# Side-chain choices in a minibinder for a Vibrio DUF1488 protein

The target is a DUF1488 family protein from Vibrio.

Target sequence: MEVDAWDFSESEFWYKQNLDALMFDAEYDGDRYTFAIPVGVINDHFGTDDSKEDAFDNYQENIGDFQDMAARFASDVESDDETPHYFIGSDDFSDYF

Starting minibinder sequence: ESRPERISRLTERILDELEKAHYKARHLGDKEFMELLQAAYTNVEIGVNFDIDALREAAALAETVKNRSTDPTIKAHAQAAIDLINELIAVLEQ

This is the structural model for those sequences.
């Protein structure tokens, strides 16, 4: 996938209960893809309390960096067939953020 | 795609749409819609085990949210969930 071809202009973000994760989506080549990042991974990076509220604040304050990470990760990693199409764990977050 | 794979894919998409609507309702402070959407979510989880009545209840709850909400994002996600739930019912009735 080409990094510059990702479209985040209609991106939404939400909480995924069964993964304890922040989700967001983007479009590539007419298809929508979802990204999942565990709340704990986000909060560990920013040094904030382990809460959904802090993770979502961290995301919103740094949304461009998260979107850049997502596009670069998707250029190296094959998507899953089902949502979440991309799962960005602790090591991947460290490598791409 | 196998039938179990299709059921799983439809289920995960339904839950995503309900959670998107729920998150927006939470940001608007609309506790009633949050509760309706959570109930719809729970009924989908029950219904995927061949409980069509639970899936119909989930669709009815999402329909209530769609009809009563004034927020276009909530309405769009509730409608998407309804459409996907109906598709899942059709798969389960095969």
């Amino acid at each position: 996938m080409e990094v510059d071809a990702w479209d985040f202009s209609e991106s939404e973000f939400w909480y995924k209960q069964n993964l304890d994760a922040l989700m967001f989506d983007a479009e590539y080549d007419g298809d929508r893809y979802t990204f999942a990042i565990p709340v704990g991974v986000i909060n560990d990076h920013f040094g904030t309390d382990d809460s959904k509220e802090d993770a979502f604040d961290n995301y919103q304050e740094n949304i461009g960096d998260f979107q850049d990470m997502a596009a670069r990760f998707a250029s190296d990693v094959e998507s899953d067939d089902e949502t979440p199409h991309y799962f960005i764990g602790s090591d991947d977050f460290s490598d791409y953020f | 795609e196998s039938r179990p794979e299709r059921i799983s894919r439809l289920t995960e998409r339904i839950l995503d749409e309900l959670e998107k609507a729920h998150y927006k309702a939470r940001h608007l402070g609309d506790k009633e819609f949050m509760e309706l959407l959570q109930a719809a979510y729970t009924n989908v989880e029950i219904g995927v085990n061949f409980d069509i009545d639970a899936l119909r209840e989930a669709a009815a709850l999402a329909e209530t949210v769609k009809n009563r909400s004034t927020d276009p994002t909530i309405k769009a996600h509730a409608q998407a969930a309804i459409d996907l739930i109906n598709e899942l019912i059709a798969v389960l009735e095969q």

Every structure and binding effect described here is computed rather than measured.

## Step 1: D16S

Asp16, in the binder's first helix, forms a salt bridge with target Lys16 and both hydrogen-bonds to and rests against target Thr83. Checked in silico, D16S looks like a severe downgrade, so the starting design remains the running best. The variant cannot be placed reliably on the target. Serine is uncharged and shorter than aspartate, and probably cannot serve both partners.

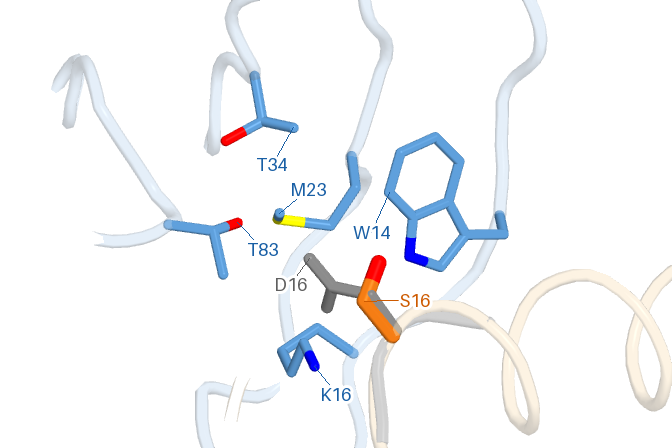
D16S laid onto the earlier design's pose, with the old side chain in gray, the new one in orange, and target Trp14, Lys16, Met23, Thr34 and Thr83 in blue. Only one of the repeated predictions is pictured each time, with dashes for its possible hydrogen bonds; the discussion ignores those that don't recur across predictions.

## Step 2: E19Q

One turn along the helix, binder Glu19 lies against target Lys16, pairs with its charge, and hydrogen-bonds to the backbone of target Gln17. Once E19Q is made, the predicted interaction is strengthened, and the mutation is carried forward.

Gln19 rests on target Trp14 and hydrogen-bonds to the backbone of target Tyr15. The binder shifts: its Glu12 and Asp16 settle against target Lys16, and its Tyr23 against target Tyr15, while its Arg9 leaves target Glu82 and its Asp16 leaves target Thr83. An amide can donate as well as accept hydrogen bonds, which may favor this arrangement despite the lost salt bridge.

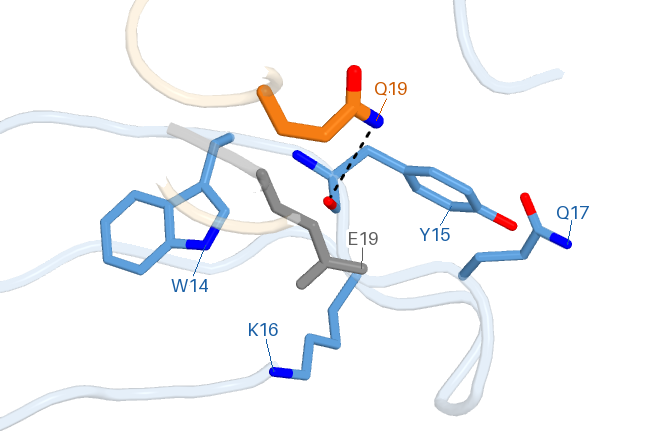
E19Q beside target Trp14, Tyr15, Lys16 and Gln17.

## Step 3: E5K

Binder Glu5, near the start of the first helix, has no lasting contact with the target. The model suggests that E5K leaves affinity higher than before, and this variant becomes the running best.

Lys5 finds no lasting partner either, and binder Tyr41 loses a hydrogen bond to target Gln17, so the contacts do not explain the gain. Removing a negative charge may ease long-range repulsion from this acidic target.

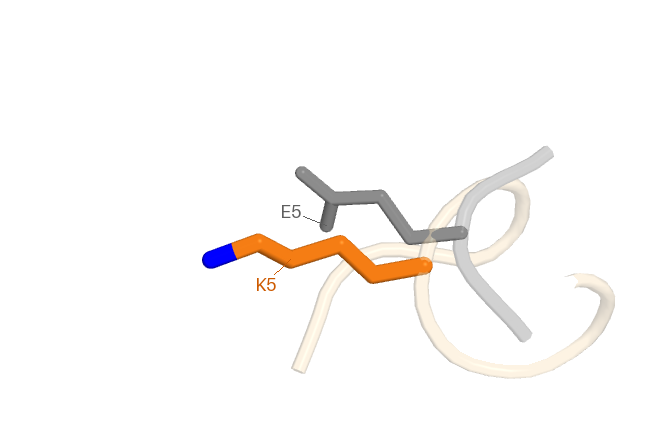
E5K, with no target residue close enough to be drawn.

## Step 4: K20Q

Lys20, in the binder's first helix, leans on target Trp14. Swapped into the running best, K20Q is predicted to impair binding badly and is dropped. No dependable bound structure emerges. Lysine has a long hydrocarbon stem that can cover an aromatic ring, and the shorter glutamine, with its polar amide, plausibly does that job less well.

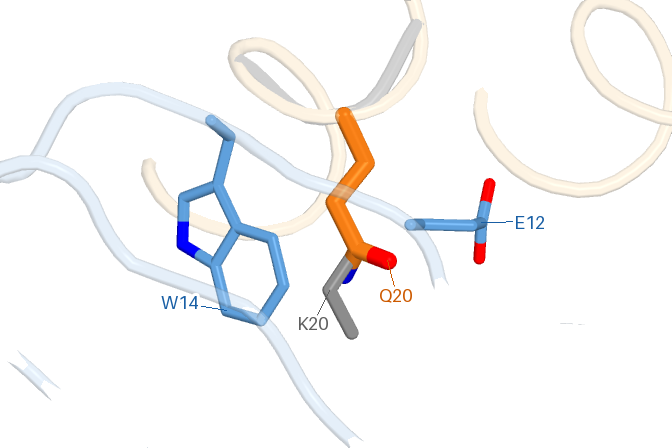
K20Q laid onto the earlier design's pose, near target Glu12 and Trp14.

## Step 5: Y23F and E45V

Binder Tyr23 nestles against target Trp14, Tyr15 and Phe56, while Glu45, in the binder's second helix, hydrogen-bonds to target Gln17. For Y23F with E45V, the computed verdict is strongly detrimental, and neither is kept.

The variant's position on the target is uncertain. Phenylalanine retains the ring but lacks the hydroxyl, and valine's side chain cannot hydrogen-bond. Since the mutations arrive together, the loss cannot be assigned to either.

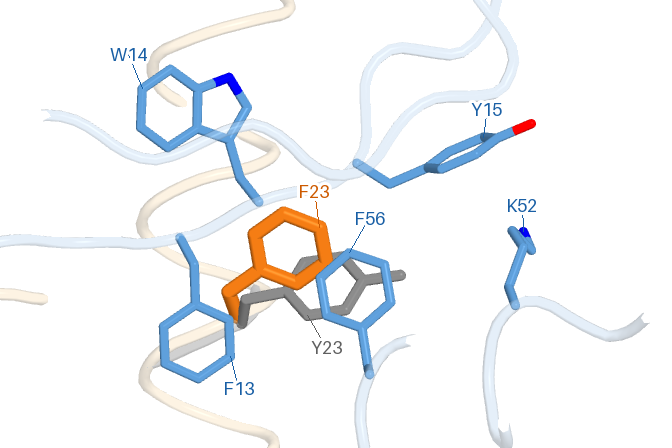
Y23F laid onto the earlier design's pose, among target Phe13, Trp14, Tyr15, Lys52 and Phe56.

## Step 6: Q19D

Binder Gln19 touches target Trp14 and hydrogen-bonds to the backbone of target Tyr15. In silico, Q19D looks like an upgrade, and it joins the running best.

Asp19 hydrogen-bonds to both the backbone and the side chain of target Gln17, and the binder moves again. Its Lys5 gains a salt bridge to target Asp81, and its Ser8 and Asp16 gain hydrogen bonds to target Glu82 and Thr83, respectively. In exchange, binder Asp16 and Tyr23 stop packing against target Lys16 and Tyr15, and binder Arg26 loses a salt bridge to target Asp57. The short carboxylate seems to grip target Gln17 at a distance that lets the helix also engage the target's Asp81–Thr83 loop.

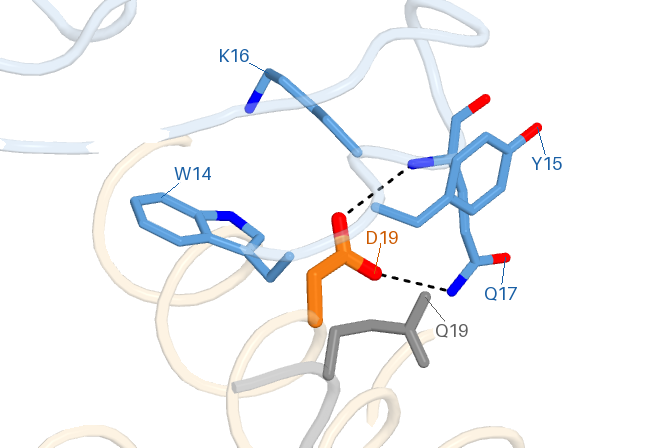
Q19D beside target Trp14, Tyr15, Lys16 and Gln17.

## Step 7: K5Y

Binder Lys5 now forms a salt bridge with target Asp81. Once K5Y is made, the modelled interaction is preserved at about the level of the running best, which keeps its lysine.

Tyr5 only grazes target Asp81 and Glu82. The salt bridge appears dispensable, suggesting that avoiding a negative charge near this acidic loop matters more than supplying a positive one.

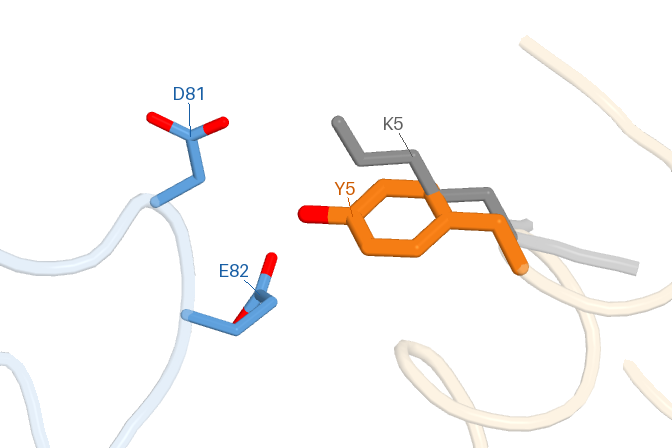
K5Y near target Asp81 and Glu82.

## Step 8: K5G and D19L

Binder Lys5 pairs with target Asp81, and binder Asp19 holds target Gln17 through hydrogen bonds. The model suggests that K5G with D19L leaves affinity far lower than before, so the running best stands.

No trustworthy binding geometry is found. Leucine cannot reproduce aspartate's hydrogen bonds, and glycine both removes a salt bridge and tends to loosen helices. Either or both could be responsible.

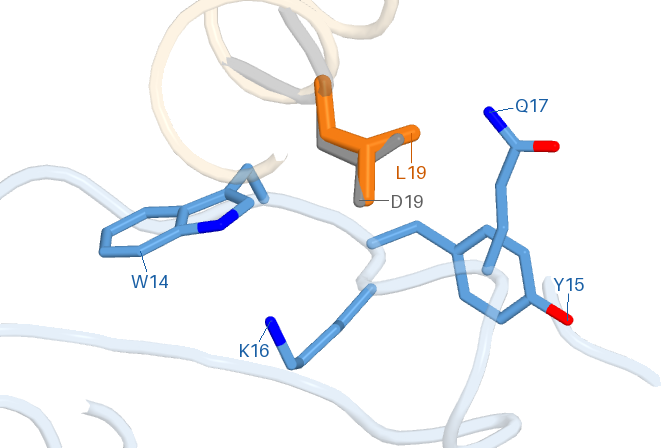
D19L laid onto the earlier design's pose, beside target Trp14, Tyr15, Lys16 and Gln17.

## Step 9: Y23F and Y41A

Binder Tyr23 now sits against target Phe13, Trp14 and Phe56, and Tyr41, in the binder's second helix, covers target Gln17. Swapped into the running best, Y23F and Y41A sharply impair predicted binding, and the pair is discarded.

The model cannot settle on a complex. Alanine removes a whole ring whereas phenylalanine removes only a hydroxyl, but this step alone cannot separate their effects.

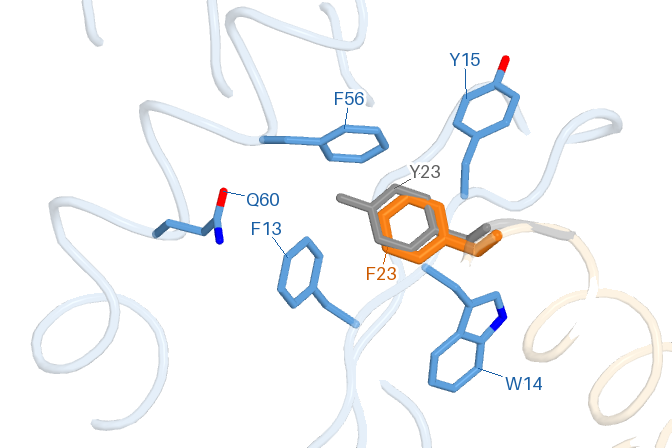
Y23F among target Phe13, Trp14, Tyr15, Phe56 and Gln60.

## Step 10: Q38S

Gln38 reaches from the binder's second helix to hydrogen-bond with target Gln17. The predicted verdict on Q38S is highly detrimental, so glutamine stays. Ser38 makes no persistent contact with the target. Serine can form hydrogen bonds, but it is probably too short to span this gap.

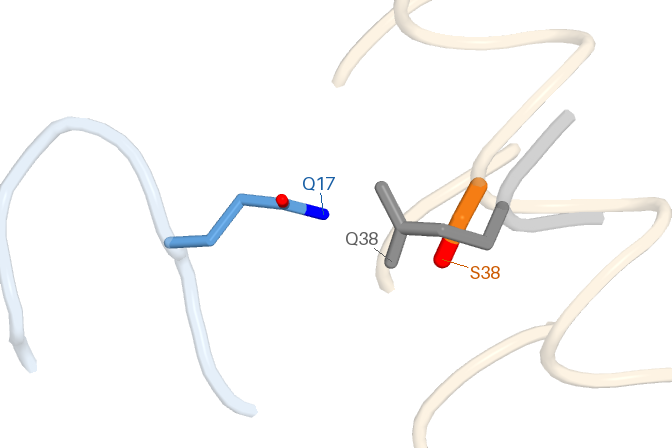
Q38S with target Gln17.

## Step 11: Y23F and R26E

Binder Tyr23 contacts target Phe13, Trp14 and Phe56. A turn further on, binder Arg26 forms a salt bridge with target Glu53 but also lies close to the positive charge of target Lys52. Checked in silico, Y23F with R26E looks like an upgrade, and both are carried forward.

Phe23 keeps the aromatic contacts and adds target Tyr15, while Glu26 forms a salt bridge with target Lys52. Turning repulsion into attraction may help, as may a fully nonpolar ring, though neither is tested alone. Phe23 is evidently acceptable in this setting, which casts suspicion on its partner mutations in steps 5 and 9.

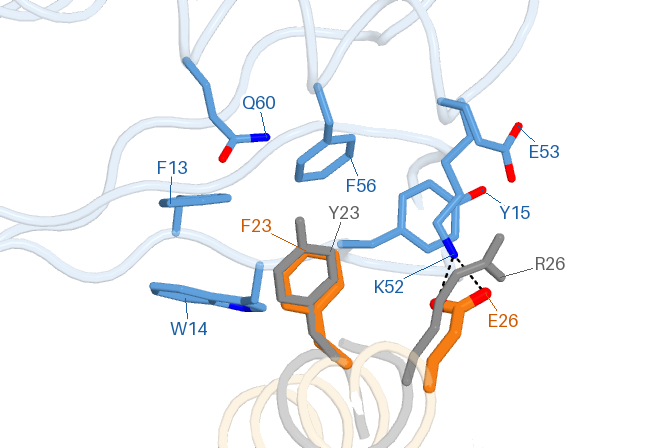
Y23F and R26E with target Phe13, Trp14, Tyr15, Lys52, Glu53, Phe56 and Gln60.

## Step 12: D19H

Binder Asp19 still hydrogen-bonds to the backbone and side chain of target Gln17. Once D19H is made, the computed interaction is seriously undermined, and aspartate is retained.

His19 lies against target Lys16 and makes neither bond. The bulkier ring probably cannot place a hydrogen-bond acceptor where the compact carboxylate does.

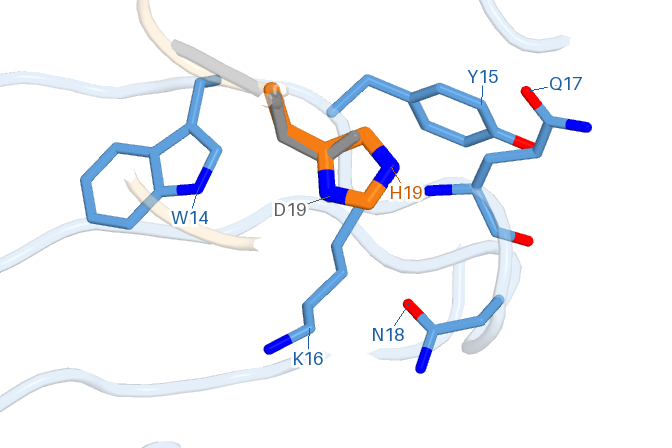
D19H beside target Trp14, Tyr15, Lys16, Gln17 and Asn18.

## Step 13: Y41A

Binder Tyr41 rests on target Gln17 and, in the running best, also hydrogen-bonds to target Asn18. The model suggests that Y41A leaves affinity much lower than before, so it is not adopted.

Ala41 has no stable target contact, and binder Asp19 loses its bond to the backbone of target Gln17. The tyrosine thus appears to support a neighboring interaction as well as its own. Its removal could be enough to account for step 9.

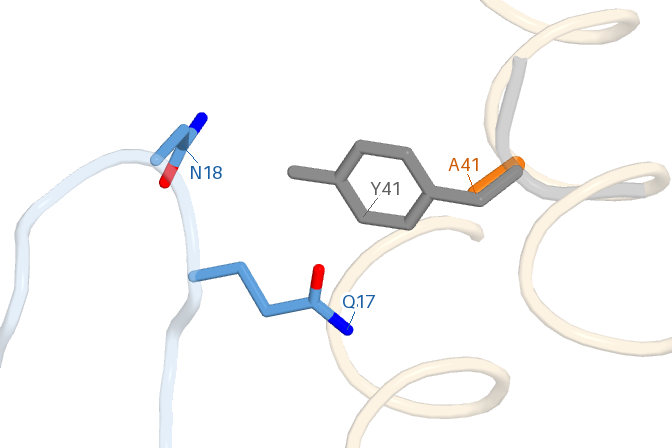
Y41A near target Gln17 and Asn18.

## Step 14: D16H

Binder Asp16 forms a salt bridge with target Lys16 while touching and hydrogen-bonding to target Thr83. Swapped into the running best, D16H is expected to impair binding greatly and is set aside. The variant has no clear bound position. Histidine is larger and carries no negative charge, so it likely fits poorly between these partners.

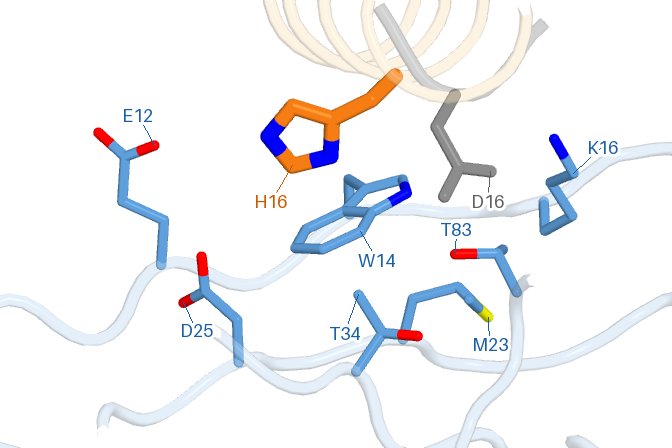
D16H among target Glu12, Trp14, Lys16, Met23, Asp25, Thr34 and Thr83.

## Step 15: D16Q

D16Q puts a longer, neutral amide where binder Asp16 links target Lys16 and Thr83. The computed verdict is heavily detrimental, and the running best is unchanged.

Gln16 instead lies against target Trp14 and hydrogen-bonds to target Thr34. Binder Asp19 gains a salt bridge to target Lys16 but loses its bond to the backbone of target Gln17. Binder Glu12 gives up target Lys16 and ends up near the like charge of target Glu82. Binder Arg9 also leaves target Glu82, while binder Lys20 gains packing against target Glu12. The new contacts apparently do not repay the disrupted network.

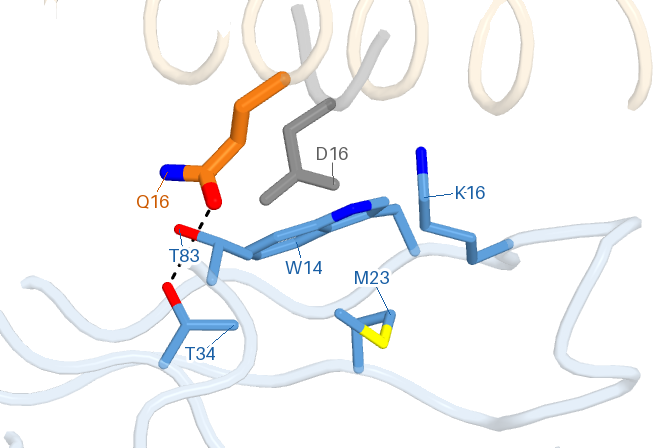
D16Q among target Trp14, Lys16, Met23, Thr34 and Thr83.

## Step 16: R9Y and D16G

In the first helix, binder Arg9 lies against target Glu82, and binder Asp16 engages target Lys16 and Thr83. In silico, R9Y with D16G looks like a major downgrade, and neither is retained.

There is no reliable complex to inspect. Losing the aspartate is a plausible cause, given the other substitutions there, but the contribution of Tyr9 is unknown.

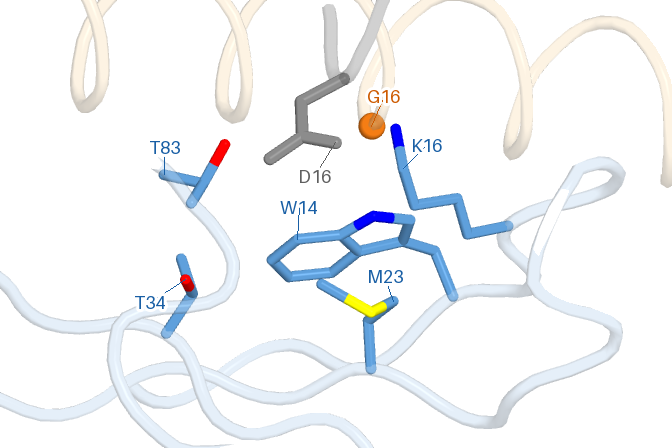
D16G among target Trp14, Lys16, Met23, Thr34 and Thr83.

## Step 17: R13E and K20M

Arg13, in the binder's first helix, only brushes target Thr83. Binder Lys20 leans on target Trp14 and now forms a salt bridge with target Glu12. Once R13E and K20M are made, the predicted interaction is strengthened, and both enter the running best.

Glu13 remains at the fringe of target Thr83, while Met20 packs against target Glu12 and Trp14 without the salt bridge. Methionine's flexible, nonpolar chain may suit the tryptophan surface, consistent with glutamine's poor showing in step 4. Still, the gain belongs to the pair, since neither mutation is tried alone.

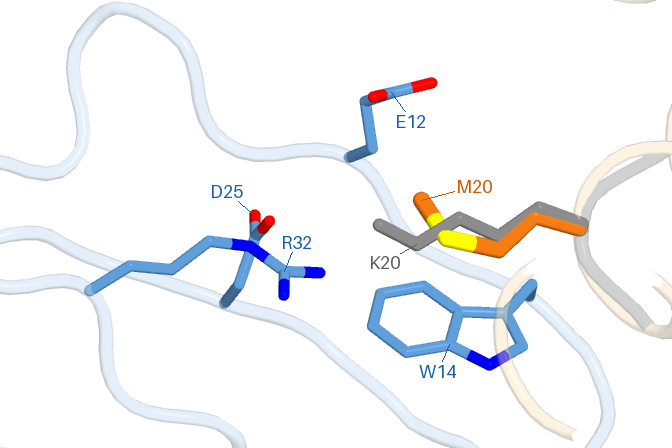
K20M near target Glu12, Trp14, Asp25 and Arg32.

## Step 18: D16W

D16W places a large aromatic ring where binder Asp16 meets target Lys16 and Thr83. The model suggests that it leaves affinity far lower than before, so aspartate stays. No convincing bound arrangement appears. Tryptophan cannot form the salt bridge and probably crowds this polar site.

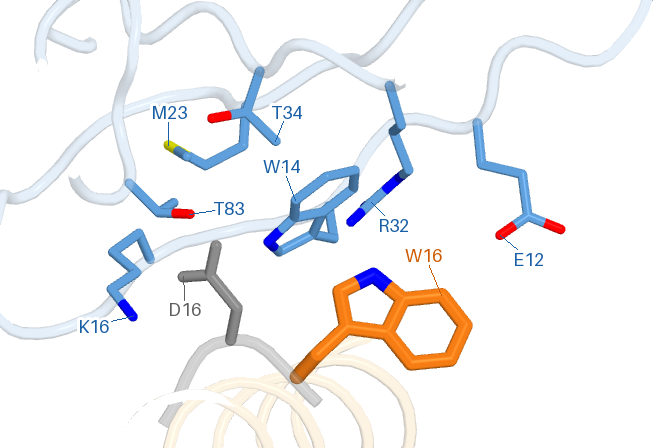
D16W among target Glu12, Trp14, Lys16, Met23, Arg32, Thr34 and Thr83.

## The overall best design

The best-ranked variant carries E5K, R13E, E19D (by way of glutamine), K20M, Y23F and R26E. It is predicted to bind far better than the starting design, and its interface is modelled with confidence.

Final sequence: ESRPKRISRLTEEILDELDMAHFKAEHLGDKEFMELLQAAYTNVEIGVNFDIDALREAAALAETVKNRSTDPTIKAHAQAAIDLINELIAVLEQ

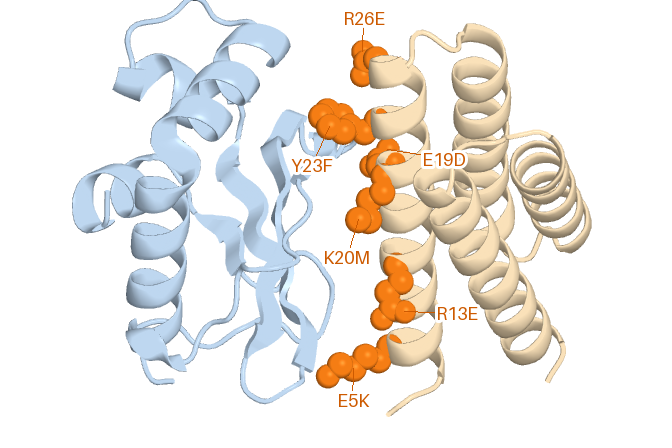
The whole final complex, with the target in pale blue, the binder in pale orange, and side chains that differ from the start as orange spheres.

## What this target wants from a binder

The predictions favor short aspartates at binder positions 16 and 19. Asp16 links target Lys16 and Thr83, and every variant that replaces it fares much worse. Asp19 holds target Gln17, supported from the binder's second helix by the long amide of Gln38 and the ring of Tyr41.

Beside this polar core, the predictions favor nonpolar packing, with binder Met20 on target Trp14 and binder Phe23 against target Phe13, Trp14, Tyr15 and Phe56. Binder Glu26 complements target Lys52. The support for these three choices comes only from paired mutations. Near target Asp81, binder position 5 accepts lysine or tyrosine about equally.

The choices to avoid, as modelled, are glutamate at binder position 5, any of the tested replacements for Asp16, histidine and possibly leucine at 19, glutamine at 20, and short side chains at 38 or 41.